# A minibinder for bacterial nicotinamide-nucleotide adenylyltransferase

The target is a bacterial nicotinamide-nucleotide adenylyltransferase, an enzyme of NAD synthesis. Its site comprises a helix, neighboring strands and several loops, and faces a helical minibinder of 70 residues.

Target sequence: MAKPTCVFIGRFQPFHNGHLMVLKGMVKLCDKVKVVIGSSDKSNSKDNPFDIRERKEMIQRALQDENIIPLHDVELLELADDPSDDAWADKCAAKISPCDACWSGDSSVLSLMKTRGIEGREIKEVPGISATEIRKRMSQAGNWQEMVPKAVAQYLFEIEGEQRVAKM

Starting binder: QSIRIEVIDKFLDLFAAAAGFDYEEYRRFLERNFPDMDEDTIERVAKAFEDGDFDELLDIMVEYLDELDQ

Every structure and change in binding described here comes from computation, with no measurement to confirm it. Each mutant is made from the running best, initially the starting binder, and compared with it. All swaps are in the binder.

## The binder's first and fourth helices

Is there any binding benefit from I5Y, E6Y and F15S? None; the set is a predicted liability. The binder's Ile5 rests on the target's Pro4, Ala101 and Trp103, Glu6 forms a salt bridge with target Arg121, and Phe15 covers target Met21 and Gly25. The mutant cannot be placed reliably, so the individual effects are unknown.

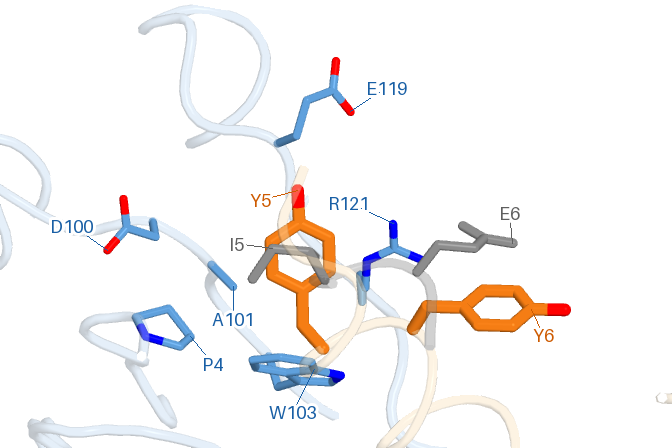
I5Y and E6Y near target Pro4, Trp103 and Arg121, with old side chains gray, new ones orange and target residues blue. Only one of the repeated predictions is pictured each time, with dashes for its possible hydrogen bonds; the text follows the consensus of the predictions, so the two can differ.

Can E6S, I8A and F15M be ordered without worry about losing binding? No, binding is expected to drop. Serine lacks the charge that pairs with target Arg121, and alanine has little of the bulk that Ile8 sets against target Pro4, Leu29 and Trp103. Either could matter, as could replacing the binder's Phe15, but no dependable pose emerges.

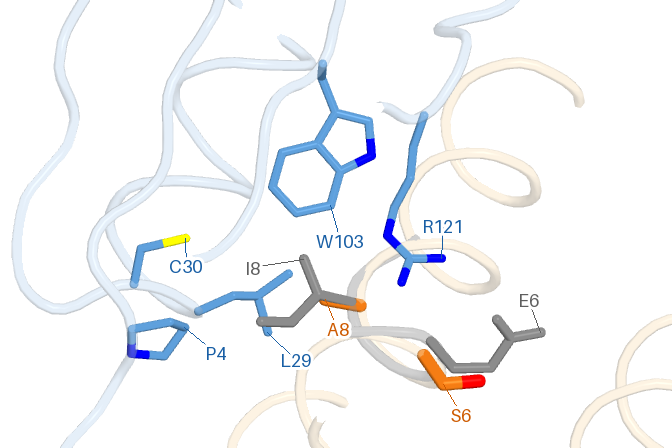
I8A and E6S beside target Pro4, Leu29, Trp103 and Arg121.

Are I8A and L58F a help, a hindrance or neither? A predicted hindrance. The binder's Ile8 shrinks again, while Leu58, which leans on target Lys28 from helix 4, becomes a rigid ring. The pose is uncertain. Lost hydrophobic packing at position 8 is a plausible cause, though neither swap is isolated.

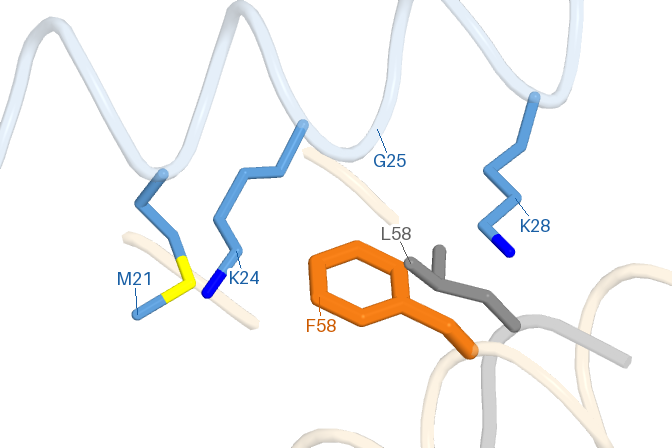
L58F near target Lys24, Gly25 and Lys28.

With L58M, would the binder be stronger or weaker? Neither; its predicted binding is comparable. The flexible methionine keeps leucine's contact with target Lys28 and also reaches Gly25 and Leu29. Wider contact brings no evident gain, and the starting binder remains the running best.

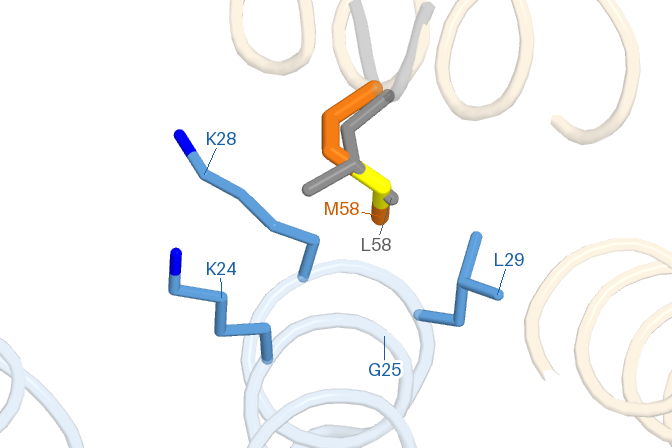
L58M beside target Gly25, Lys28 and Leu29.

## Around the target's Pro4, Leu29 and Trp103

What do Q1S and I8L do to affinity? They raise it in the prediction, and both carry forward. The binder's first residue only grazes the target either way. Leu8 keeps target Leu29 and Trp103 but trades Pro4 for Gly25 and Met26, suggesting that its more distant branch fits better against the target's helix. Elsewhere, binder Phe54 meets target Met21, and binder Asp55 pairs with target Lys24.

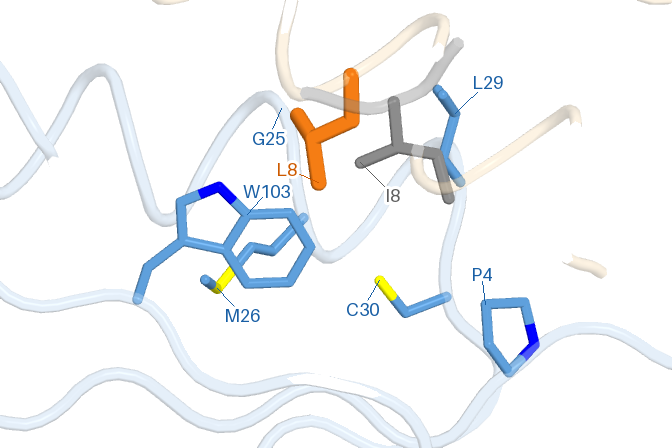
I8L among target Gly25, Met26, Leu29 and Trp103.

Do I5Y and F15L bring any benefit? None; they are a large predicted liability. In the running best, Ile5 nestles among target Pro4, Asp100, Ala101 and Trp103, while Phe15 touches target Met21 and Val126. As with the earlier mutant containing I5Y, no reliable complex results. Tyrosine may be too large there, although it never appears alone.

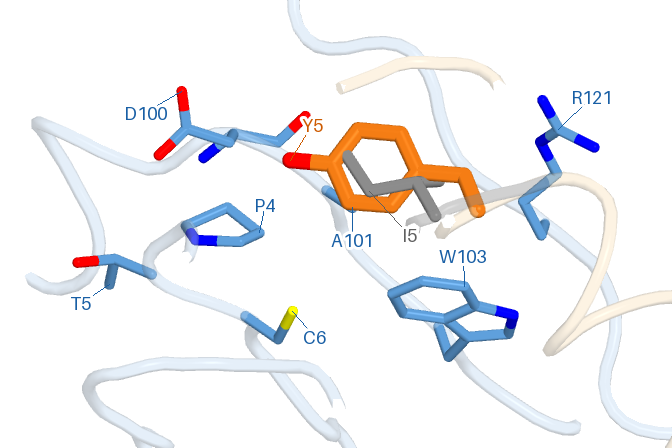
I5Y near target Pro4, Asp100, Ala101 and Trp103.

Can R4Y be ordered without fear for binding? Yes, binding is predicted to improve, and the swap is kept. The binder's Arg4 holds a positive charge close to target Lys3. Tyrosine preserves the packing on target Lys3 and Pro4 and adds Leu29. Relief of repulsion and added nonpolar contact probably both contribute, even though binder Asp55 loses its salt bridge.

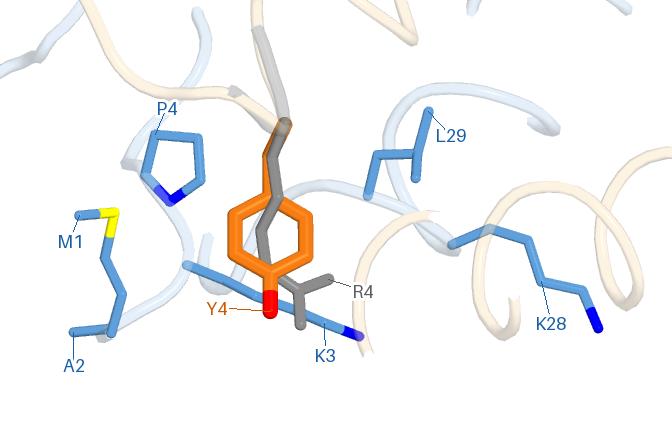
R4Y beside target Lys3, Pro4 and Leu29.

## Along helix 1 and its flanking loops

What is the verdict on F15L with A19F? A help, by prediction, and this becomes the running best. The binder's Leu15 retains target Met21 but gives up Val126. In the following loop, where Ala19 merely brushes target Pro127, Phe19 covers Met21, Val126 and Pro127. The swaps may cooperate, with leucine leaving room for the new ring.

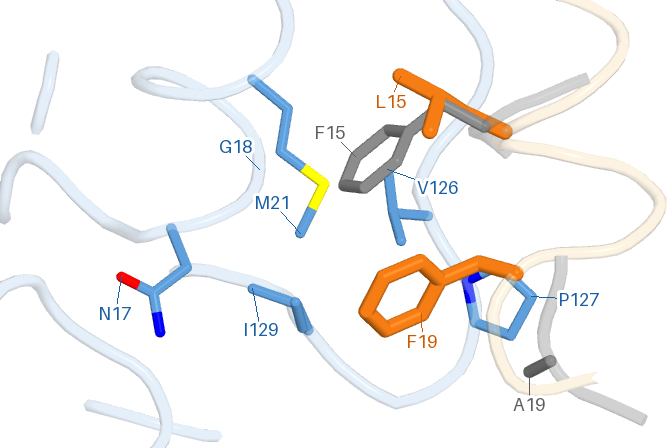
F15L and A19F near target Met21, Val126 and Pro127.

Would L12I, A16G and A17D make a stronger or weaker binder? Stronger, as modelled, and all are retained. The binder's Ile12 extends leucine's contact with target Val22 to Trp103 and Ile123. Gly16 gives up alanine's packing on target Lys124, but Asp17 forms a salt bridge with that lysine where Ala17 had no lasting contact. Binder Asp9 loses its hydrogen bond to target Trp103. The gain belongs to the set as a whole.

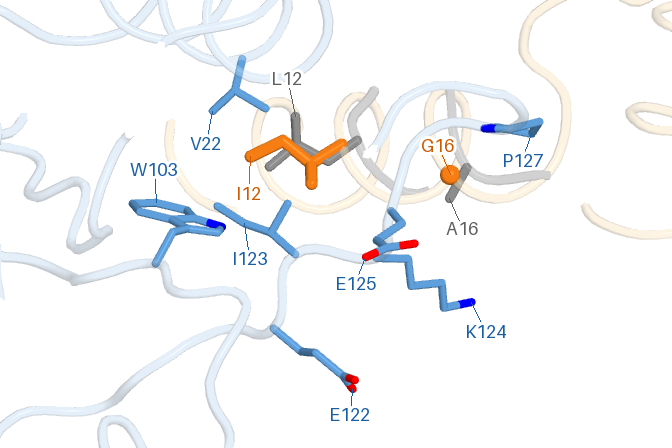
L12I and A16G near target Val22, Trp103, Ile123 and Lys124.

How do I5R, L8F and D55H affect affinity? They lower predicted affinity sharply. The binder's Ile5 and Leu8 both pack against target Trp103, whereas Asp55 only skims target Lys28. The mutant has no trustworthy pose. A long charged chain and a bulky ring could each disrupt that largely hydrophobic patch.

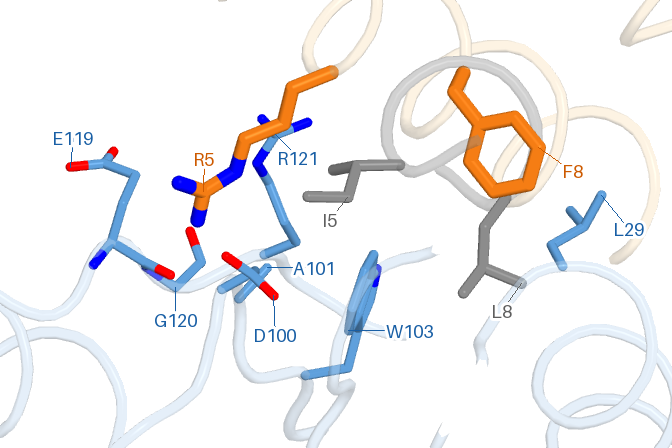
I5R and L8F near target Leu29, Trp103 and Arg121, with the mutant laid onto the earlier design's pose.

Is anything gained from Y4P and L15S? No, they carry a heavy predicted cost. Proline at binder position 4 keeps target Leu29 but loses tyrosine's contacts with target Lys3 and Pro4. Binder Ser15 still touches target Met21, though with little nonpolar surface, and binder Phe54 loses that methionine. Thinner packing at both ends of helix 1 is a likely explanation.

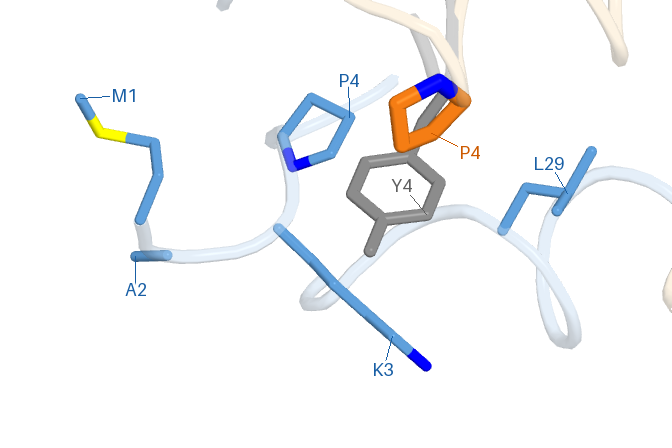
Y4P beside target Lys3, Pro4 and Leu29.

Can S2N, D9Q and F29Y be ordered without risking binding? Yes, computed binding improves, and they join the running best. Where Ser2 makes only glancing contact, the binder's Asn2 packs on target Met1 and Pro4 and hydrogen-bonds to the backbone of Ala2. Gln9 exchanges aspartate's salt bridge with target Arg121 for hydrogen bonds to Trp103 and the Glu122 backbone, plausibly through its longer reach and ability to donate as well as accept. Binder position 29, in helix 2, has no steady target contact with either ring.

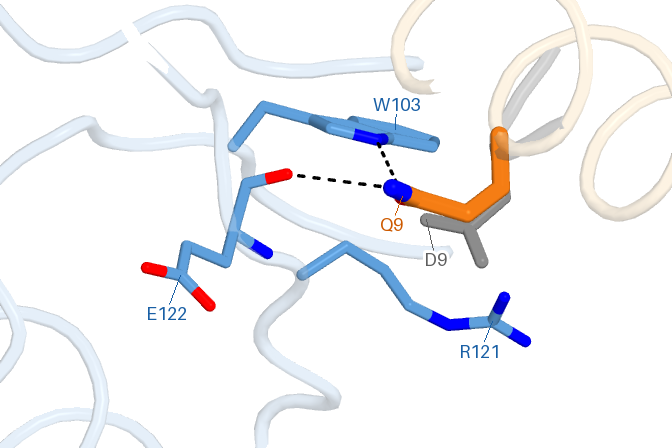
D9Q beside target Trp103, Arg121 and Glu122.

## Facing the target's helix

Is L15F a help, a hindrance or neither? A severe hindrance in the prediction. Both side chains touch target Met21, but with the ring restored, binder Phe19 loses its contact with that methionine and binder Asn2 loses its backbone hydrogen bond. Phe15 is accommodated in the earlier designs containing Ala19, so the inference is that rings at 15 and 19 compete for space.

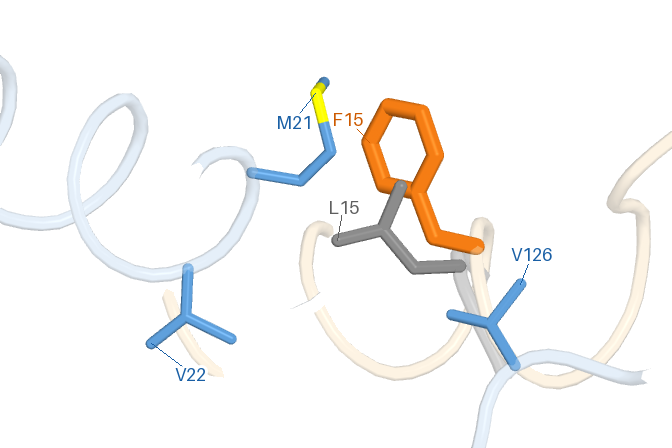
L15F near target Met21, Val22 and Val126.

If E6D and F54V were made, would binding be stronger or weaker? It is predicted to be weaker. The binder's Asp6 preserves the salt bridge to target Arg121, although binder Gln9 stops packing on that arginine. Val54 keeps target Lys24 but loses phenylalanine's contact with Met21. That uncovering may explain the drop, but the shorter acid could contribute too.

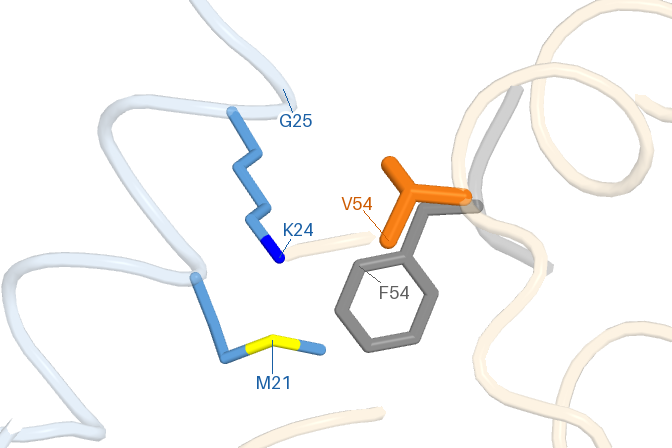
F54V near target Met21, Lys24 and Gly25.

What do V7A and Y26I do to affinity? They raise predicted affinity, and both are kept. Ala7 scarcely reaches target Leu29, which Val7 packs against, and binder position 26 has no lasting target contact before or after. Binder Tyr4 gains target Met1, while binder Asn2 and Leu8 lose contacts. The interface does not explain this gain; alanine's preference for helices might play a part.

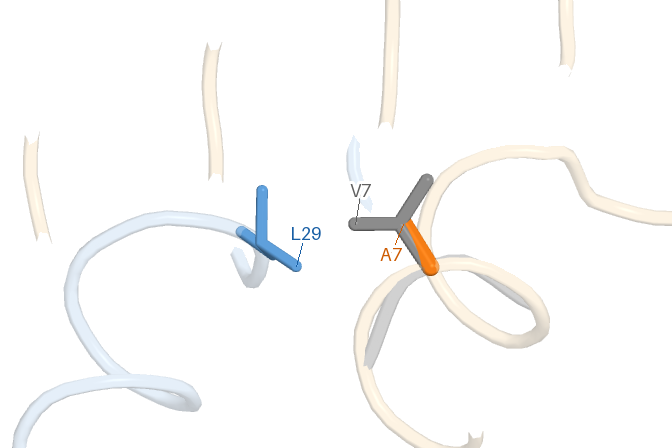
V7A beside target Leu29.

Is there a binding benefit from F11Y and F54Y? Neither benefit nor harm is predicted, so the running best stands. The binder's Tyr11 keeps phenylalanine's contact with target Gly25 and adds packing on Met21 and a hydrogen bond to its backbone. Tyr54 rests on target Met21 as Phe54 does. The new bond may only repay the cost of taking a hydroxyl out of water.

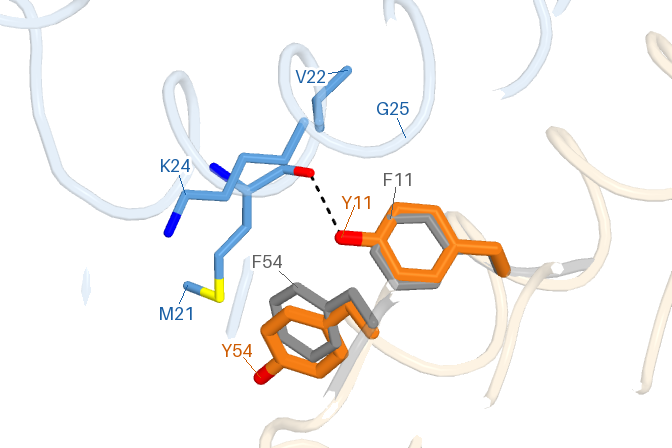
F11Y and F54Y near target Met21 and Gly25.

Can F19Y be ordered without concern for binding? Yes, modelled binding holds steady, though the swap is not adopted. Tyrosine covers the same target Met21, Val126 and Pro127 as phenylalanine, suggesting that the ring does the work and the hydroxyl adds little.

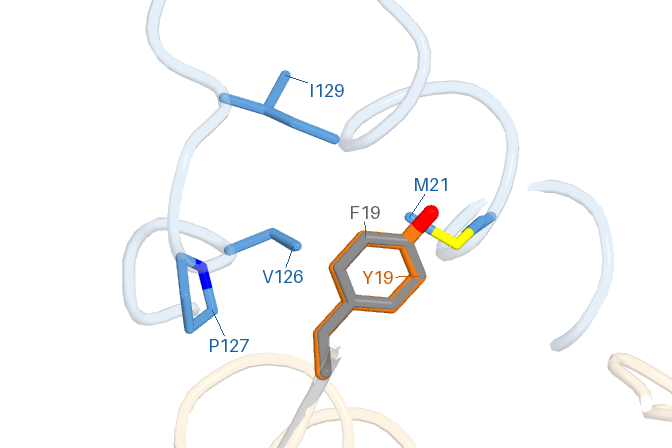
F19Y beside target Met21, Val126 and Pro127.

## The interface as a whole

The overall best is the mutant that adds V7A and Y26I, also carrying Q1S, S2N, R4Y, I8L, D9Q, L12I, F15L, A16G, A17D, A19F and F29Y. Its predicted binding is far better than the starting binder's, and its interface is modelled with confidence.

Its sequence: SNIYIEALQKFIDLLGDAFGFDYEEIRRYLERNFPDMDEDTIERVAKAFEDGDFDELLDIMVEYLDELDQ

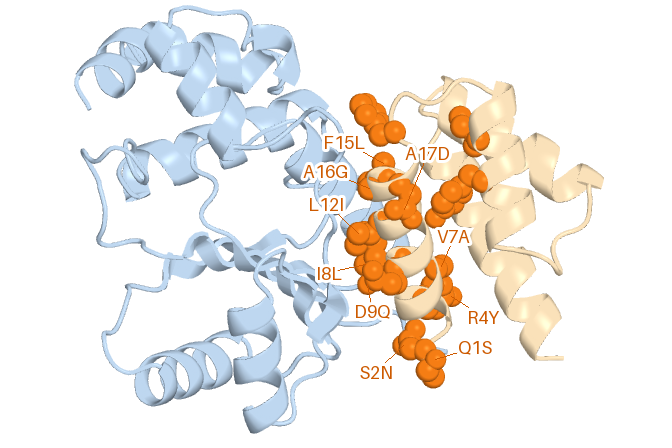
The whole final complex, with the target pale blue, the binder pale orange and side chains that differ from the start as orange spheres.

The predictions favor a hydrophobic face on binder helix 1, with aliphatic Ile5, Leu8 and Ile12 around the target's Trp103, and Tyr4 against the target's N-terminus and Leu29. Target Met21 is best covered by leucine at binder position 15 and aromatic rings at 19 and 54. The binder also suits the target with a ring at 11, over target Gly25, and leucine or methionine at 58, against target Lys28.

At the polar edges, the favored binder has acids at 6, 17 and 59 for target Arg121, Lys124 and Lys28, and Gln9 for target Trp103 and the Glu122 backbone.

The predictions argue against a positive charge at binder position 4 and against phenylalanine at both 15 and 19. With less certainty, since these swaps come in groups, they also disfavor proline at 4, tyrosine or arginine at 5, alanine or phenylalanine at 8, serine at 15 and valine at 54.